# Replacements in a minibinder against a bacterial ASCH domain protein

The target, an ASCH domain-containing protein: MNLPRDEMAFRKQYQGLVLQRKLTTIFRPGNRIYPNWRGYKPGEVVTLRVIEKVGDDAKKIPPTFNDIKLKIKIAEIQVKNIEELSQKDFIGSSEDVQDITSLKQHLSHIYRKPISSYHKQLVTQITIAYLE

The starting minibinder, 83 residues long: QDYNQEDLYFALRTNPTREELKSMIQNLKDMGLDEADELEKAFEEGASAEKIEAMFKEYIEKEGPPPFRIFLIALIKYAKENQ

The two are predicted to dock like this:
Amino acid sequence: MNLPRDEMAFRKQYQGLVLQRKLTTIFRPGNRIYPNWRGYKPGEVVTLRVIEKVGDDAKKIPPTFNDIKLKIKIAEIQVKNIEELSQKDFIGSSEDVQDITSLKQHLSHIYRKPISSYHKQLVTQITIAYLE
Amino acid sequence: QDYNQEDLYFALRTNPTREELKSMIQNLKDMGLDEADELEKAFEEGASAEKIEAMFKEYIEKEGPPPFRIFLIALIKYAKENQ
Repeated sequence: MNLPRDEMAFRKQYQGLVLQRKLTTIFRPGNRIYPNWRGYKPGEVVTLRVIEKVGDDAKKIPPTFNDIKLKIKIAEIQVKNIEELSQKDFIGSSEDVQDITSLKQHLSHIYRKPISSYHKQLVTQITIAYLE
Repeated sequence: QDYNQEDLYFALRTNPTREELKSMIQNLKDMGLDEADELEKAFEEGASAEKIEAMFKEYIEKEGPPPFRIFLIALIKYAKENQ
């Protein structure tokens, strides 16, 4: 099974929000605008996937995906300094990511280390529209 | 929201180009991970896979952040392909 460039994946904990079409704003670390690494194009149609079992980078075990596939459009995509985000930027985001503090905590959890420098950190804010 | 699982999948399943590696390094810098500078030096000097493994043994053995280890997987594959 391949995860092509035109797929976007979420952990299973977000599956409910995705199925309800409530998750419309997401954040990726760094600059994720095409042609950057794992970047998306503005207006691109991609397939949303859900991760059933997370992988293990230390053991070189890739993640697996369940059967959910939804067509979504990259309605907006923007790179911002994390400190420049405002409350309105989090409209449509998941419950665990609702402000700058919770976004930093979320990224720290995923990195498995504390965020060391806030002034250097860029994020890519992506607004998605569900096509089905 | 889980970008590092996508990145892990691609790092394990593909052979990155030099341009992709440059973009990955820039992404690490954009994330505020200062250790990216040493990785960039290894990439630019064309360090062998063995040298890279030795330089970053700690990160390979689970002490580094996942974004670094994912990049190291890609960089070591690139070095082996281009030695």

The binder's first helix lies along target strands and loops that present basic side chains (Arg11, Arg28, Arg32, Arg38) and nonpolar surfaces (Trp37, Pro62, Pro63). Its second helix reaches target Trp37 and Tyr111, and its fifth approaches target Asp57 and Lys60.

All structures and outcomes here are computed predictions, not laboratory measurements. Each trial is compared with the baseline, the best design up to that point.

## Trial 1: N27Q

Adding N27Q should make binding much weaker. In the second helix, binder Asn27 hydrogen-bonds to target Arg32 and the Pro29 backbone. Glutamine keeps Arg32 but trades Pro29 for the Asn31 backbone. The longer side chain may fit poorly, though this small exchange hardly explains so large a loss.

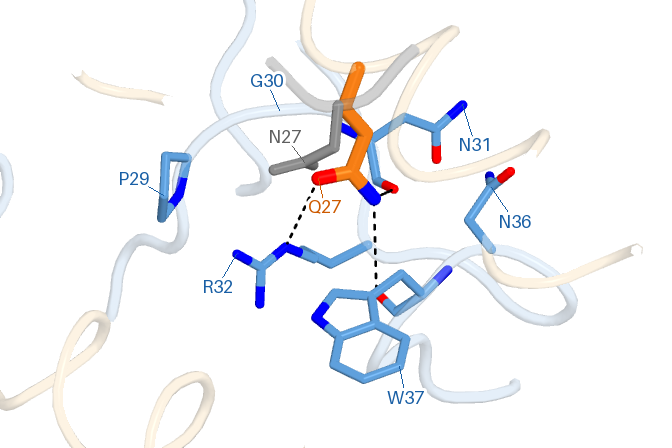
N27Q near target Pro29, Asn31 and Arg32, with the old side chain gray, the new one orange and target residues blue. Dashes in these pictures mark polar contacts in a single prediction; the text follows the consensus of the predictions, so the two can differ.

## Trial 2: D7R

If D7R is introduced, the prediction is a severe impairment. Binder Asp7, in the first helix, forms a salt bridge with target Arg32 and a hydrogen bond with Trp37. The arginine variant has no reliable docking arrangement, plausibly because a positive charge replaces the acid that Arg32 pairs with.

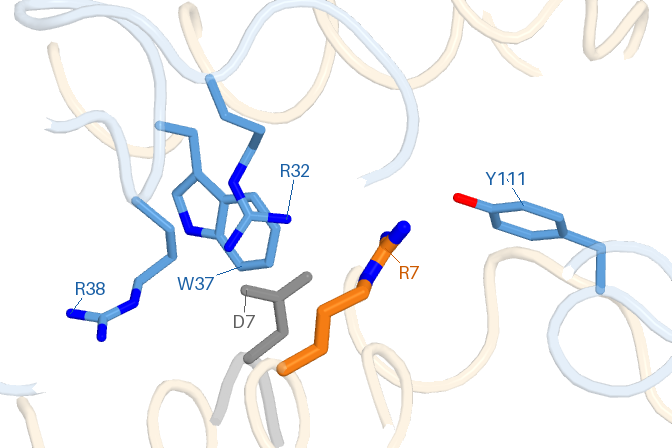
D7R near target Arg32, Trp37 and Arg38.

## Trial 3: L8F

With L8F in place, predicted binding is weaker than the baseline's. Binder Leu8 rests against target Gly55, Asp56, Asp57 and Pro63. Phenylalanine keeps these and adds Ile61, but neighboring binder residues lose contacts, including Leu12 with target Lys60. The bulkier ring may nudge the helix out of position.

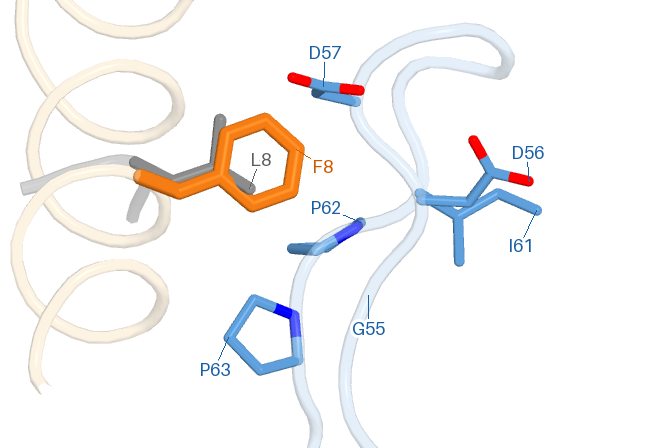
L8F beside target Gly55 to Asp57 and Ile61 to Pro63.

## Trial 4: L12I

Adding L12I should make little difference to binding. At this first-helix position, leucine and isoleucine both cover target Lys60, Ile61 and Pro62, so the surface seems to accept either branching pattern.

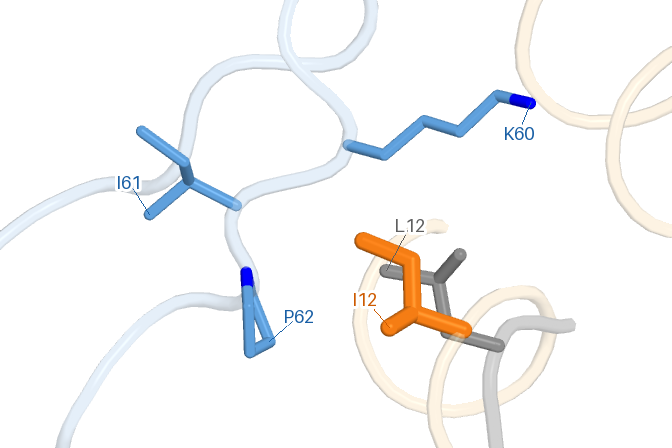
L12I beside target Lys60, Ile61 and Pro62.

## Trial 5: E63G

If E63G is introduced, the computed verdict is improvement. Binder Glu63 sits in a loop with no lasting target contact, whereas glycine makes a backbone hydrogen bond to target Arg112. Its flexibility probably lets the loop settle closer. Elsewhere, binder Tyr3 and Glu6 gain hydrogen bonds to target Tyr111 and Tyr40, respectively, while binder Asn27 loses its bond to target Pro29. E63G joins the baseline.

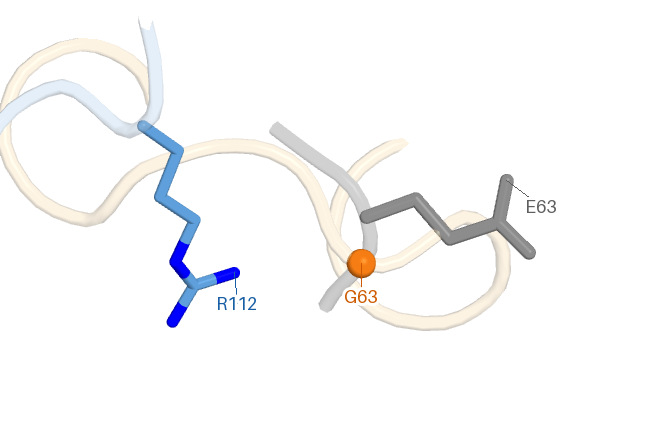
E63G near target Arg112.

## Trial 6: E6R

With E6R in place, modelled binding is far weaker. Binder Glu6, in the first helix, forms salt bridges with target Arg28 and Arg38 and hydrogen-bonds to Tyr40 and the Ala9 backbone. Arginine gives these up and brings its positive charge close to Arg38. A new salt bridge with target Glu7 apparently cannot compensate.

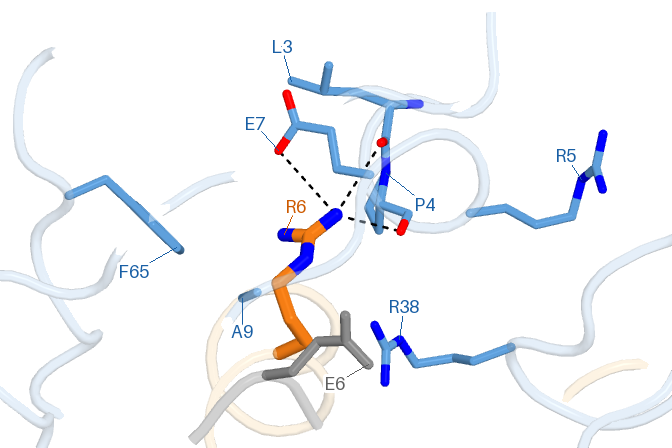
E6R near target Glu7, Ala9 and Arg38.

## Trial 7: I73L

Adding I73L should leave binding much as it is. Binder Ile73, in the fifth helix, lies against target Asp57 and Lys60, and the equally sized leucine does the same.

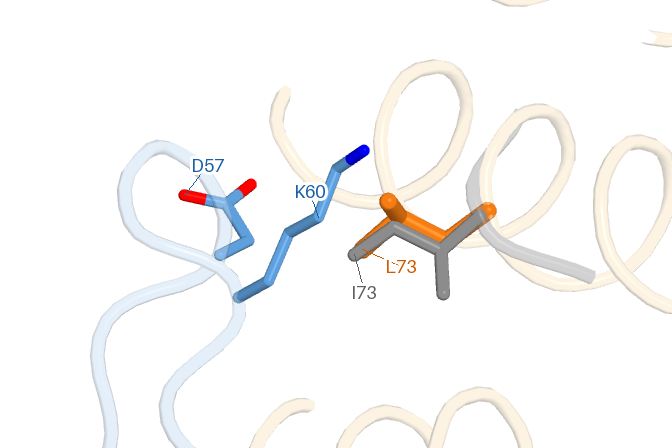
I73L beside target Asp57 and Lys60.

## Trial 8: D7N + S23E

If D7N + S23E is introduced, a large impairment is expected. In the baseline, binder Asp7 pairs with target Arg32, and binder Ser23, in the second helix, hydrogen-bonds to the target Trp37 backbone. The variant cannot be placed with confidence. Losing the acid at position 7 fits the D7R result, but the larger, charged Glu23 could also be responsible.

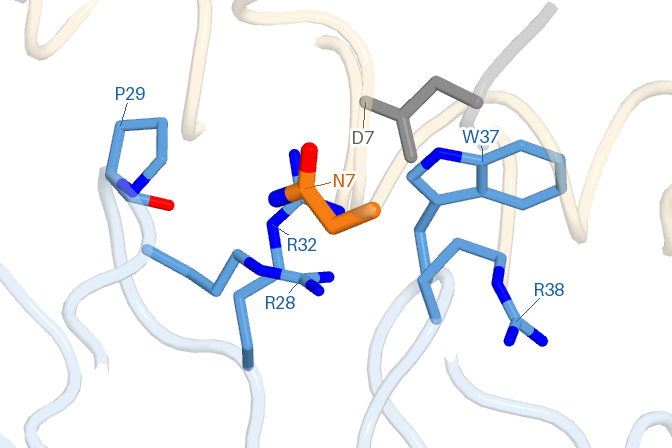
D7N near target Arg32, Trp37 and Arg38, with the variant overlaid on the earlier design's pose.

## Trial 9: I73V

With I73V in place, predicted binding roughly matches the baseline's. Unlike binder Ile73, the shorter valine only grazes target Asp57 and misses Lys60, suggesting that this packing contributes little.

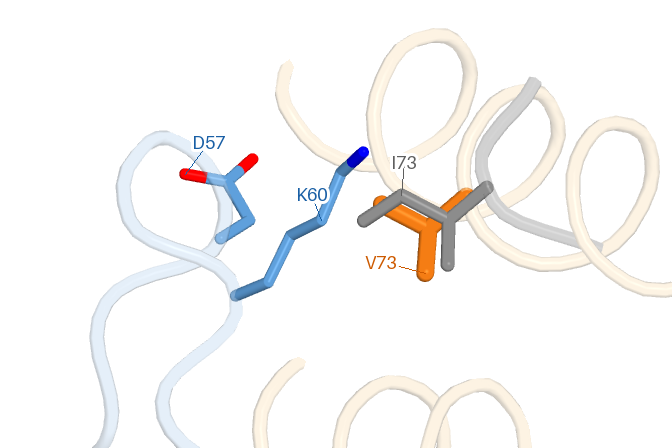
I73V near target Asp57 and Lys60.

## Trial 10: G63Y

Adding G63Y should weaken binding. The binder loop loses Gly63's backbone hydrogen bond to target Arg112, and tyrosine finds no stable partner. The bonds to target Tyr111 and Tyr40 gained with E63G also disappear. Since glycine outperforms both glutamate and tyrosine, backbone freedom is probably what counts here.

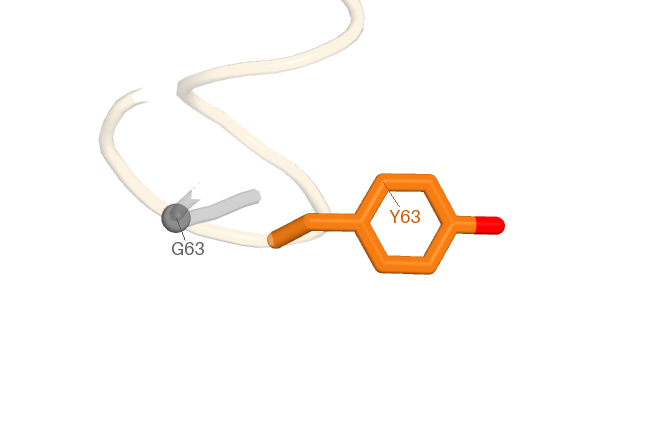
G63Y, with the old binder overlaid on the new pose and no target residue near enough to draw.

## Trial 11: L12E + M31Q

If L12E + M31Q is introduced, the predicted verdict is impairment. Binder Leu12 covers target Lys60 to Pro62, but glutamate only brushes Lys60. Binder Met31, in the second helix, rests on target Tyr111 and Gln121, whereas glutamine makes only glancing contacts. Both replacements swap nonpolar packing for polar groups, and their effects cannot be separated.

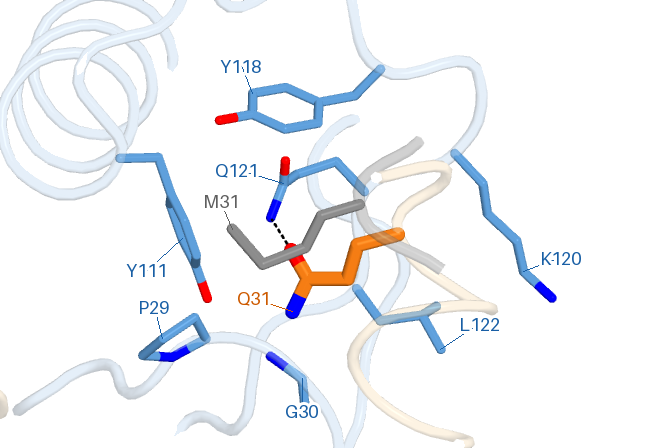
M31Q near target Pro29, Tyr111, Gln121 and Leu122.

## Trial 12: T14G + G64Q

With T14G + G64Q in place, modelled binding is stronger. Both positions lie in binder loops. Thr14 has no persistent target contact, and glycine there just reaches target Leu3. Binder Gly64 makes a backbone hydrogen bond to target Arg112, which glutamine merely grazes. These contacts do not explain the gain, and neither replacement can be credited alone. Both join the baseline.

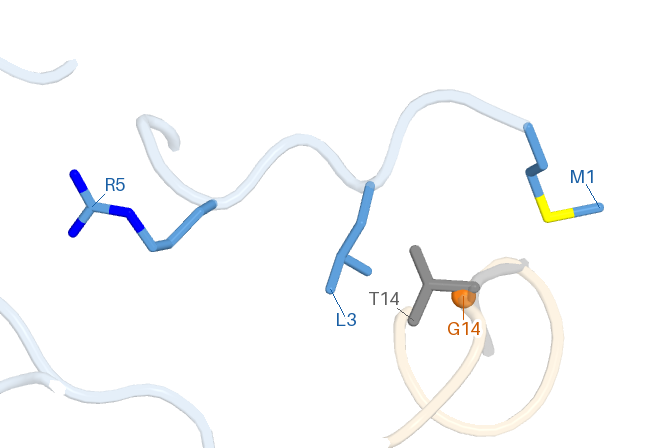
T14G near target Met1, Leu3 and Arg5.

## Trial 13: Y3F

Adding Y3F should leave binding about the same. Binder Tyr3, early in the first helix, nestles against target Arg28, Pro29, Leu107 and Ile110. Phenylalanine keeps all four and adds Tyr111, so the ring seems to matter more than the hydroxyl.

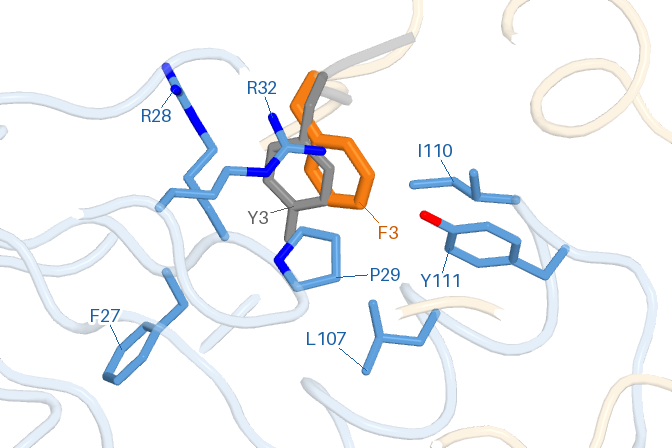
Y3F among target Arg28, Pro29, Leu107, Ile110 and Tyr111.

## Trial 14: I52L

If I52L is introduced, no real change is predicted. Neither isoleucine nor leucine at this position in the binder's fourth helix stays in contact with the target.

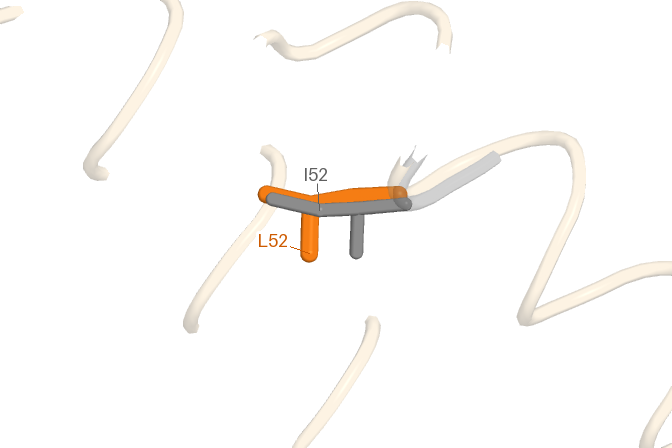
I52L, with no target residue near enough to draw.

## Trial 15: Y3F + F43L

With Y3F + F43L in place, predicted binding stays near the baseline's. Binder Phe3 occupies the same patch as the tyrosine, this time exchanging target Leu107 for Tyr111. Position 43, in the binder's third helix, has no consistent target contact as either residue.

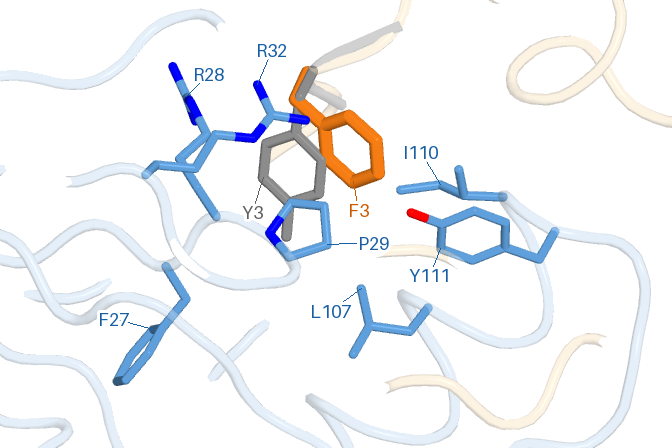
Y3F near target Arg28, Pro29, Ile110 and Tyr111.

## Trial 16: I60V

Adding I60V should have little effect on binding. Binder Ile60, in the fourth helix, leans on target Ala58, and valine keeps that contact despite being one carbon smaller.

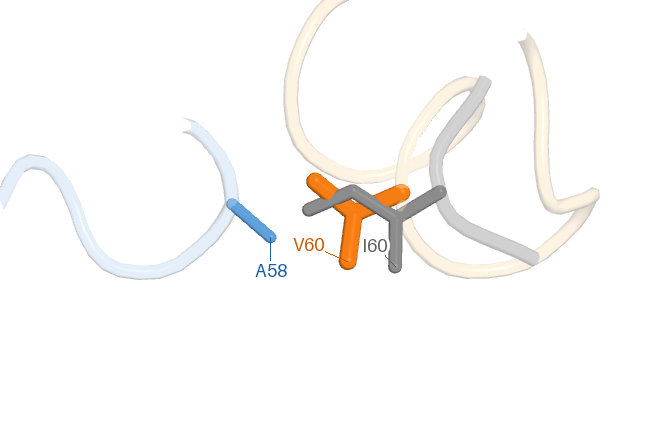
I60V beside target Ala58.

## The best design

The best design carries T14G + E63G + G64Q. It is predicted to bind far better than the starting design, with a confidently modelled interface.

Its sequence: QDYNQEDLYFALRGNPTREELKSMIQNLKDMGLDEADELEKAFEEGASAEKIEAMFKEYIEKGQPPPFRIFLIALIKYAKENQ

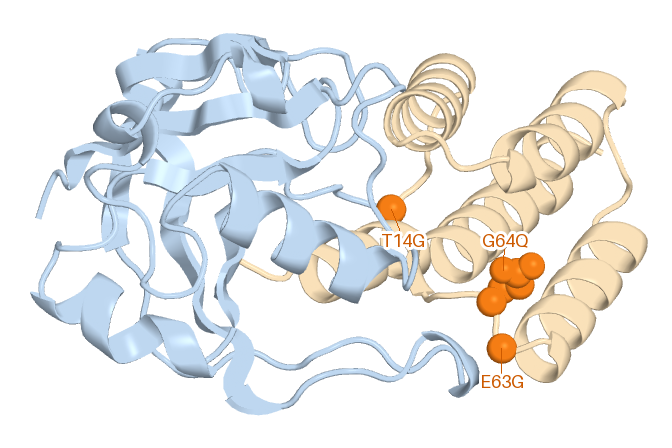
The final complex, with the target pale blue, the binder pale orange and side chains that differ from the start as orange spheres.

## What this target wants

The predictions favor keeping the binder's first helix as the core of the interface. Acids at positions 6 and 7 meet target Arg28, Arg38 and Arg32, and arginine should be avoided at both. Position 3 takes either tyrosine or phenylalanine, position 8 prefers leucine to phenylalanine, and position 12 accepts leucine or isoleucine. Binder Gln1 and Asp2 also make polar contacts but are untested.

In the second helix, the predictions favor asparagine over glutamine at position 27. Keeping Ser23 and Met31 is prudent, as is avoiding glutamate at position 12, although that evidence comes only from paired replacements.

The predicted gains come from the binder's loops: glycine rather than glutamate or tyrosine at position 63, and Gly14 together with Gln64. Conservative nonpolar swaps at binder positions 43, 52, 60 and 73 appear tolerated but offer no clear benefit.